Substitutions in an antibody against a Marinobacter thioesterase

The target is a thioesterase from an unclassified Marinobacter: MNKIIGLSIPFAPRNNFSVEEVRPGYVRAKIRLKGNKNHFGSLYAGAYFLVAEIPGGVLTLFDLGPSYTPILKEMTLQFLQPANSDVTVEFTLDPETVAAILADADETGRAKFSLEGKLVDEEGNHVATSIAHYRVRKKGFKAEA

The starting antibody Fv (chains H: and L:, each numbered sequentially; target residues have no prefix): VH: EVQLQQSGAELVKPGASVKLSCTASGFTRRIHFIHWVKQRPEKGLEWIGRILPDKGKEKYDPKFQDKATITADTSSNTAYLQLSSLTSEDTAVYYCAGQTLFSMEYWGQGTTLTVSS VL: DIQMTQSPASLSASVGETVTITCRASGNLNNDLAWYQQKQGKSPQLLVYNAYRLADGVPSRFSGSGSGTQYSLKINSLQPEDFGSYYCQHYIGGPHTFGGGTKLEIK

The predicted pose of the binder on its target:
């Protein structure tokens, strides 16, 4: 998975993003503090965005397949406390939600889904919460006239 | 797949100390923290503290900070709870629990400690 | 430190009923709340974490909800194996405090 991300989004591995685990309906991702420090030595806010955002595309590829493209439409981050270590997040997408996404995308060429993330440092502190809203497009969709 | 095996029941006198153990087996790389929990009859569950075994960093509920000491031996995948200056209020079942990244998913079977003259 | 108030302390219900157990916190938990089931003589078992996520193997008749300072565990269509004690626990900073517990008994 990490090699596919690196070929598709070179920015991700350059900034020490990685997927730690992926399976149907599940992804866990990490962003390293090293290379992503702000002026105070804590994790730079942009790194939070990166680790919280990329997994949406990972889930789309793994659960929907290569015929569907996710587009981030909106993301909200709430920063609860500084992170002074690597940060990890997990996301799930249940089978009923996946089926609804596929049905909408196959019928209309488009679908929506949202992911909520809890970002945690190495000591288990809850350092941020994320909410991401995605649009999914079916590649090559042609509306019937 | 992860199992936590706790040491056997203890009968001890007031004023003594005791050291309880909790050994993890199976896919132990999933365990990030070991927690200790006290349960007296009718009092429910009380969180004592936790340890981050790789770094030996502990955190305690203030009620237990002078009573309990949590340690870990990573070579044996074992965490320990030491209780000092025992009184009858320390009579309880003590559980260890393994926290994965986000949840206390794995629990030991409990160790009964009885403090009696 | 954040204080937890779990209610009710005890509850009687029949098989097939739906019940709700509530936890209130003295401060915002940011969904850092878990629910545990403990059957008599057994270790606690995780049901729900992060307020709404079901642990592996937990039946879908269990659900967690809430935000901020108020959270609930709902059990739809009670089964005989659901009777026992239930505890909430927060884990936002400080001590990881448990609620006082709810004993769910068969009517």
């Amino acid at each position: 998975m990490n090699k596919i991300i690196g070929l598709s989004i070179p920015f991700a591995p350059r900034n020490n993003f990685s997927v730690e685990e992926v399976r149907p309906g599940y992804v866990r991702a990490k962003i390293r503090l090293k290379g992503n420090k702000n002026h105070f030595g804590s994790l730079y806010a942009g790194a939070y965005f990166l680790v919280a955002e990329i997994p949406g595309g990972v889930l789309t590829l793994f659960d929907l397949g290569p015929s569907y493209t996710p587009i981030l439409k909106e993301m909200t981050l709430q920063f609860l406390q500084p992170a002074n270590s690597d940060v990890t997040v997990e996301f799930t997408l249940d089978p009923e939600t996946v089926a609804a996404i596929l049905a909408d995308a196959d019928e209309t060429g488009r679908a929506k889904f949202s992911l909520e993330g809890k970002l945690v440092d190495e000591e288990g502190n809850h350092v941020a919460t994320s909410i991401a809203h995605y649009r999914v497009r079916k590649k090559g969709f042609k509306a019937e006239a | 797949e992860v199992q936590l095996q706790q040491s056997g029941a203890e009968l001890v006198k007031p004023g003594a100390s005791v050291k309880l153990s909790c050994t993890a087996s199976g896919f132990t790389r999933r365990i990030h923290f070991i927690h200790w929990v006290k349960q007296r009859p009718e009092k429910g569950l009380e969180w004592i503290g936790r340890i981050l075994p790789d770094k030996g960093k502990e955190k305690y509920d203030p009620k237990f900070q002078d009573k309990a000491t949590i340690t870990a031996d990573t070579s044996s995948n074992t965490a320990y709870l030491q209780l000092s200056s025992l009184t009858s209020e320390d009579t309880a079942v003590y559980y260890c629990a393994g926290q994965t990244l986000f949840s206390m998913e794995y629990w030991g079977q409990g160790t009964t400690l009885t403090v009696s003259s | 430190d954040i204080q937890m108030t779990q209610s009710p302390a005890s509850l009687s219900a029949s098989v097939g009923e739906t019940v709700t157990i509530t936890c209130r916190a003295s401060g915002n938990l940011n969904n850092d709340l878990a629910w545990y089931q403990q059957k008599q003589g057994k270790s606690p078992q995780l049901l729900v974490y992060n307020a709404y996520r079901l642990a592996d193997g937990v039946p879908s008749r269990f659900s967690g909800s809430g935000s901020g300072t108020q959270y609930s565990l709902k059990i739809n269509s009670l089964q005989p194996e659901d009777f026992g004690s239930y505890y909430c626990q927060h884990y936002i900073g400080g001590p990881h405090t448990f609620g006082g517990g709810t004993k769910l008994e068969i009517k």

All structures and effects described here are a model's predictions, and none has been verified by experiment.

1. L:Ile92→Arg replaces a CDR-L3 residue that has no lasting contact with the target. The substitution is computed to be favorable, and this variant becomes the template. The arginine hydrogen-bonds to the backbone of His126, suggesting that a long polar side chain finds a partner isoleucine cannot use.

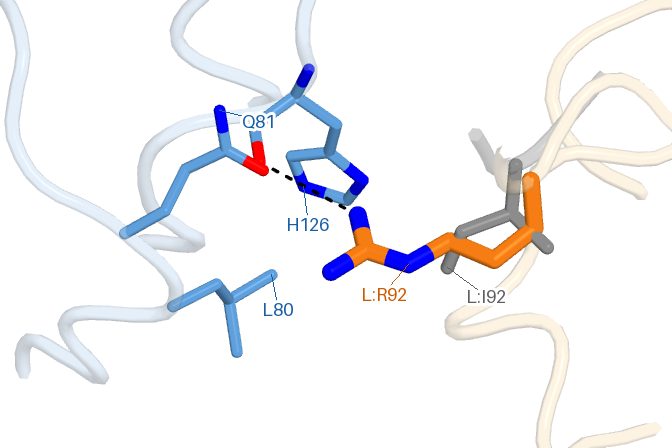
L:Ile92→Arg near Leu80, Gln81 and His126, with the old side chain gray, the new one orange and target residues blue. These views use one predicted model apiece and draw its polar contacts as dashes; the description keeps to bonds found in a majority of the models.

2. H:His32→Tyr changes a CDR-H1 position with no steady partner on the target. It is computed to be strongly unfavorable. No reliable binding arrangement emerges, perhaps because the larger ring disturbs the loop.

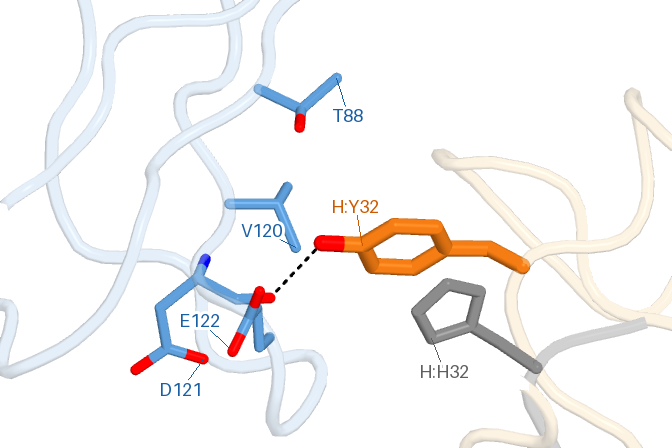
H:His32→Tyr near Thr88, Val120 and Glu122.

3. H:Phe102→Met + L:Arg53→Tyr alters a CDR-H3 ring lying against Arg28, Thr88, Val89, Glu90 and Val120, and a CDR-L2 arginine hydrogen-bonded to the backbones of Glu90 and Glu116. The pair is computed to be highly unfavorable. The antibody's placement becomes uncertain, and losing either the flat ring or the hydrogen bonds could be responsible.

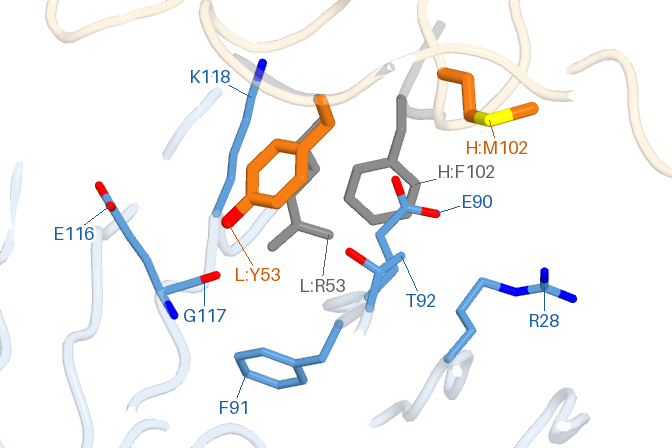
H:Phe102→Met + L:Arg53→Tyr overlaid on the template's pose, near Arg28, Glu90 and Glu116.

4. H:Leu101→Ile + L:Tyr52→Leu changes a CDR-H3 leucine touching Thr88, Val120 and Glu122, and a CDR-L2 tyrosine resting on Glu116. The computed effect is strongly unfavorable. The model cannot place this variant convincingly; isoleucine's earlier branching may fit poorly, or leucine may suit the acidic Glu116 badly.

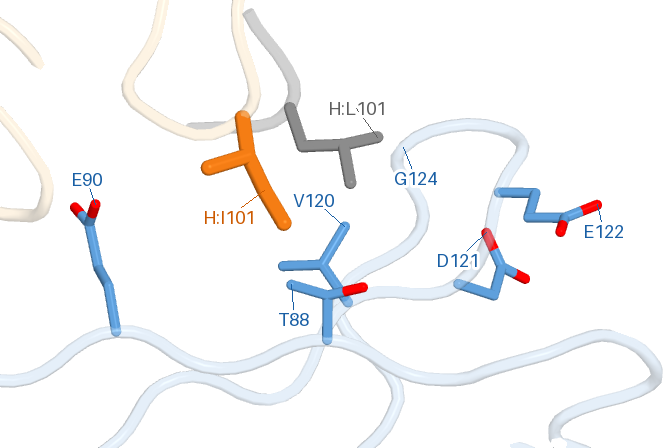
H:Leu101→Ile overlaid on the template's pose, near Thr88, Val120 and Glu122.

5. L:Tyr52→Lys + L:Asp56→Ser replaces that same tyrosine and a CDR-L2 aspartate salt-bridged to Arg23. Together they are computed to be favorable, and both enter the template. L:Lys52 forms a salt bridge with Glu116, while L:Ser56 lets go of the target. The new charge pair may outweigh the lost one, though neither substitution is tested alone.

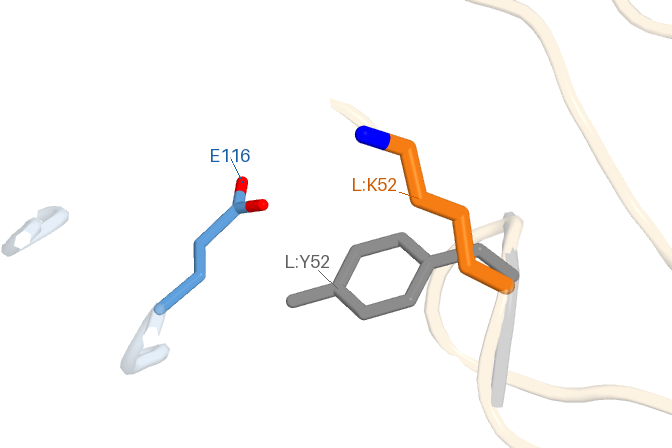
L:Tyr52→Lys beside Glu116.

6. L:Asn31→Asp adds a negative charge at a CDR-L1 position that only grazes Glu116. This is computed to be very unfavorable. The aspartate holds no steady contact, and repulsion from Glu116 is a plausible cause.

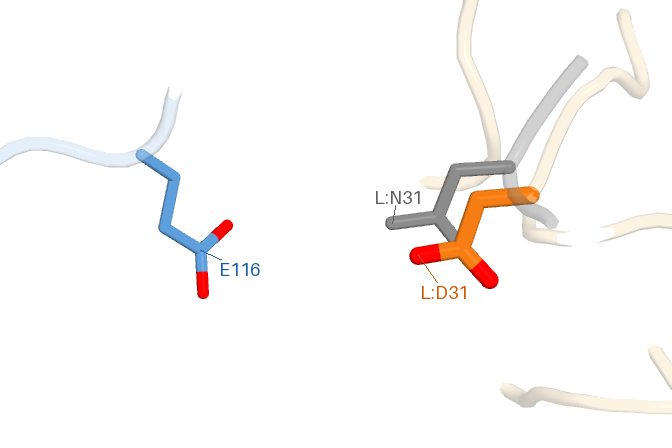
L:Asn31→Asp beside Glu116.

7. H:Gln99→Arg lengthens a CDR-H3 side chain that does not consistently touch the target. The result is computed to be strongly unfavorable, with no dependable pose. The contacts offer no explanation, although arginine might crowd the loop or repel nearby Lys118.

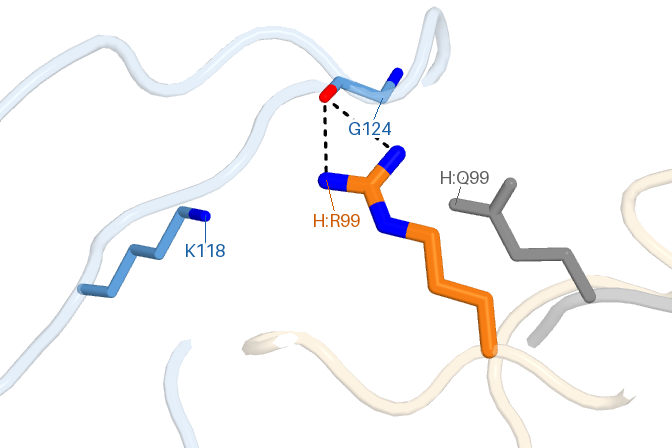
H:Gln99→Arg near Lys118 and Gly124.

8. H:Lys55→Asn + L:Asn30→Tyr changes a CDR-H2 lysine without a stable target partner and a CDR-L1 asparagine lying against Leu80. The combination is computed to be highly unfavorable. L:Tyr30 touches Gln78 and Leu80, and H:Asn55 stays unengaged. The antibody shifts and H:Phe102 loses Arg28 and Val89, which may contribute to the cost.

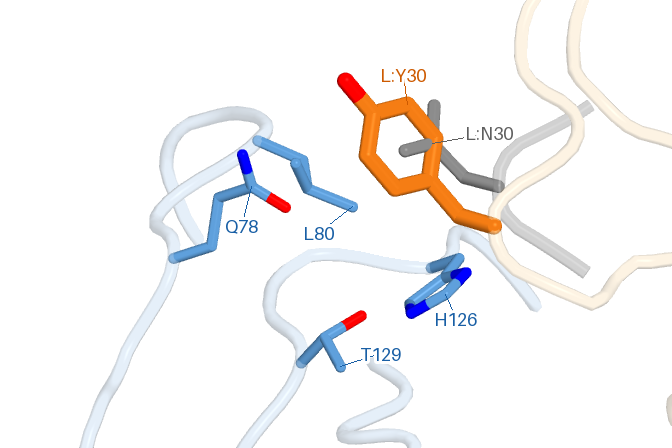
L:Asn30→Tyr near Gln78, Leu80, His126 and Thr129.

9. H:Glu105→Ile + L:Asn30→Tyr pairs the same substitution beside Leu80 with one at a CDR-H3 glutamate lacking steady target contact. This variant is computed to be strongly favorable and becomes the template. L:Tyr30 rests on Leu80, while H:Ile105 finds no partner. The pose moves, bringing H:Phe27 against Glu21, Arg23 and Tyr26 and separating H:Arg30 from the like-charged Arg28, at the expense of some packing by H:Phe33 and H:Phe102. The new seating probably explains the gain. Variant 8 shows that the tyrosine does not guarantee it, so removing the glutamate may help indirectly.

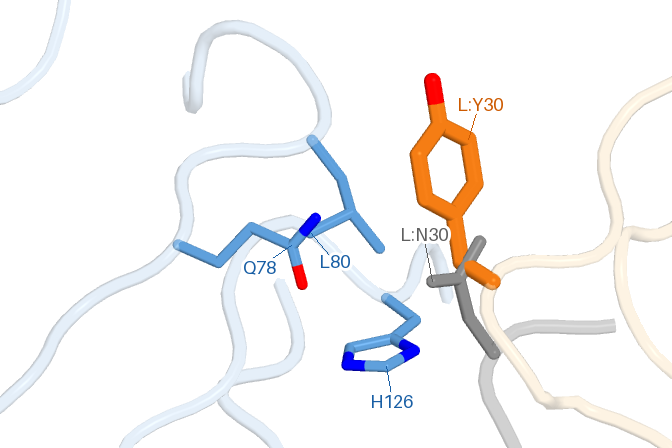
L:Asn30→Tyr near Gln78, Leu80 and His126.

10. H:Arg50→Met + L:Asp32→Tyr replaces a CDR-H2 arginine hydrogen-bonded to the Glu123 backbone, and a CDR-L1 aspartate that salt-bridges Lys118 and hydrogen-bonds to His126. The effect is computed to be very unfavorable. No trustworthy pose remains, likely because methionine cannot donate that hydrogen bond, tyrosine cannot supply that charge, or both.

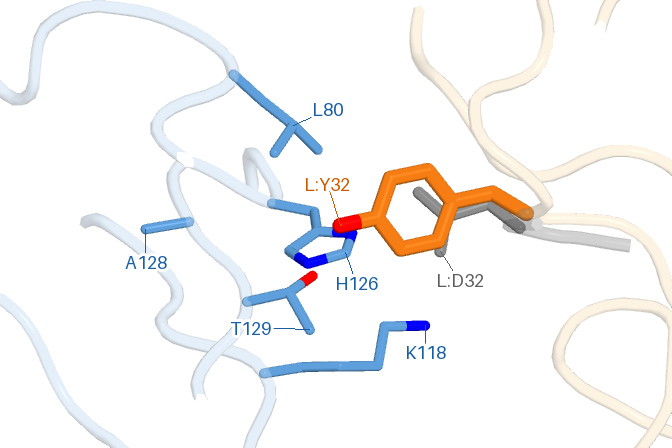
L:Asp32→Tyr overlaid on the template's pose, near Leu80, Lys118 and His126.

11. H:Arg29→Leu + H:Leu52→Asp changes a CDR-H1 arginine that salt-bridges Glu21 and bonds through its backbone to Arg28, plus a CDR-H2 leucine against Glu123. The pair is computed to be strongly unfavorable. H:Leu29 disengages, H:Asp52 merely brushes Glu122, and H:Phe27 leaves its patch as the antibody shifts. The lost salt bridge and an acid placed among glutamates are both plausible causes.

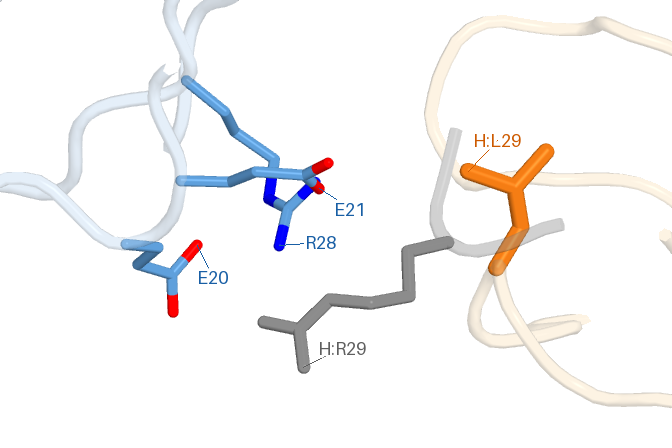
H:Arg29→Leu near Glu20, Glu21 and Arg28.

12. H:Arg30→Pro + H:Lys55→Asn replaces a CDR-H1 arginine that touches Tyr26 and pairs with Glu90, and the lysine that now pairs with Glu122, close to Lys30. This is computed to be unfavorable. Proline keeps the Tyr26 contact and asparagine hydrogen-bonds to the Glu122 backbone, but these apparently cannot make up for losing both salt bridges and the H:Phe27 packing.

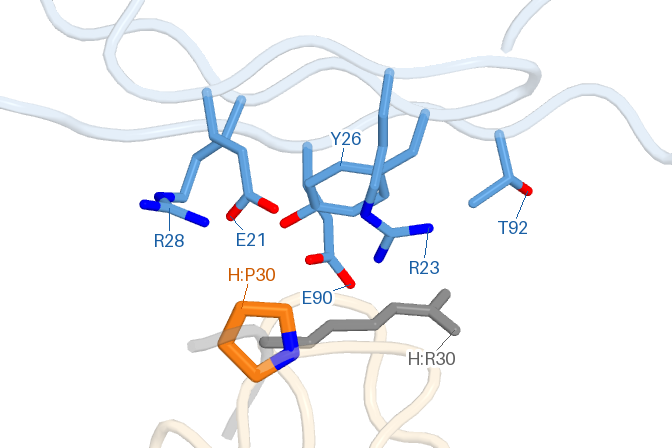
H:Arg30→Pro near Tyr26, Arg28 and Glu90.

13. H:His32→Leu changes the CDR-H1 histidine, which now lightly touches Val120. Its computed effect is highly unfavorable. Leucine skims Glu122, Glu123 and Gly124 in a shifted pose that dislodges H:Phe27. Since tyrosine also fares badly here, histidine may support the loop's shape.

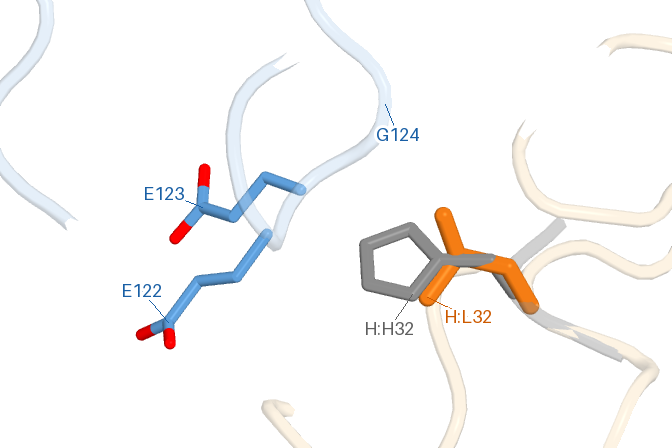
H:His32→Leu near Glu122, Glu123 and Gly124, with the template overlaid on the variant's pose.

14. L:Arg92→Phe replaces the CDR-L3 arginine, now only in glancing contact with Leu80, Gln81 and His126. It is computed to be unfavorable. The ring settles against Leu80 and His126, but the antibody moves and H:Phe27 loses its partners, so the local gain seems to cost more elsewhere.

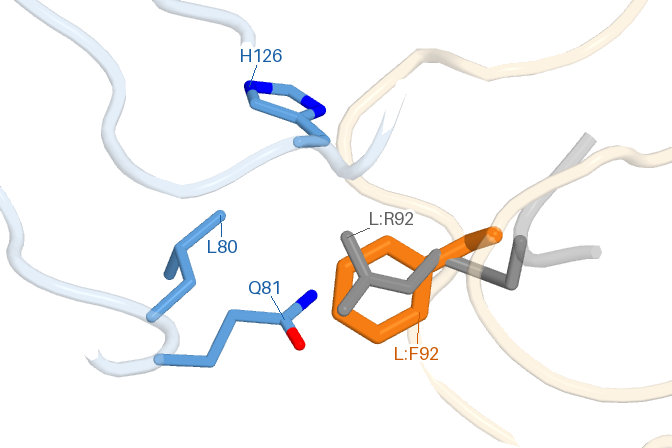
L:Arg92→Phe near Leu80, Gln81 and His126.

15. H:Arg29→Leu + H:Arg30→Ala removes the CDR-H1 arginines paired with Glu21 and Glu90. The variant is computed to be strongly unfavorable. Neither new residue holds the target, the pose shifts, and H:Phe27 comes away, suggesting that the arginines help anchor this loop.

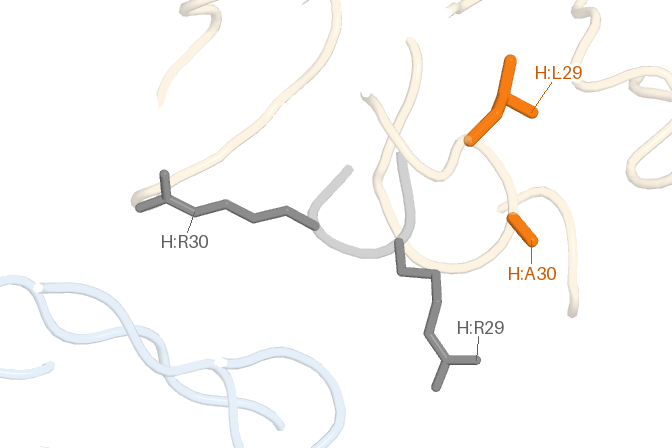
H:Arg29→Leu + H:Arg30→Ala, with the template overlaid on the variant's pose.

The best design is variant 9, computed to be far more favorable than the start, with a confidently predicted interface. It carries H:Glu105→Ile + L:Asn30→Tyr + L:Tyr52→Lys + L:Asp56→Ser + L:Ile92→Arg: VH: EVQLQQSGAELVKPGASVKLSCTASGFTRRIHFIHWVKQRPEKGLEWIGRILPDKGKEKYDPKFQDKATITADTSSNTAYLQLSSLTSEDTAVYYCAGQTLFSMIYWGQGTTLTVSS VL: DIQMTQSPASLSASVGETVTITCRASGNLYNDLAWYQQKQGKSPQLLVYNAKRLASGVPSRFSGSGSGTQYSLKINSLQPEDFGSYYCQHYRGGPHTFGGGTKLEIK

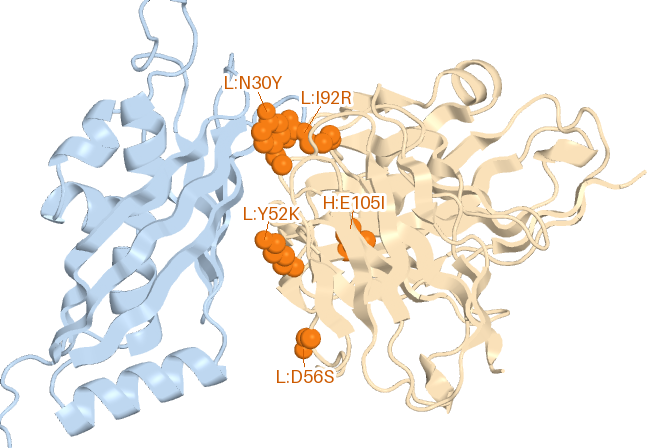
The final complex, with the target pale blue, the antibody pale orange and substituted side chains as orange spheres.

The predictions favor a binder that lays hydrophobic side chains on the target's strands and surrounds them with complementary charges. At the center, H:Leu101 covers Arg28, Thr88 to Glu90 and Val120, while H:Phe102 covers Glu90 and Glu116 to Lys118. Aromatic rings extend the interface, H:Phe27 on Glu21, Arg23 and Tyr26, and L:Tyr30 on Leu80.

The target's glutamates call for basic partners: H:Arg29 for Glu21, H:Arg30 for Glu90, H:Lys55 for Glu122, H:Lys57 for Glu123 and, in the final pose, L:Arg53 for Glu116. H:Arg50 donates a hydrogen bond to the Glu123 backbone, and Lys118 takes an acid, L:Asp32. The predictions disfavor variants that strip these charges, add acids near Glu116 or Glu122, or alter the central hydrophobic pair, though much of that evidence comes from paired substitutions. They also favor keeping H:His32 and H:Gln99 despite their scant contact, and avoiding extra local packing that unseats H:Phe27.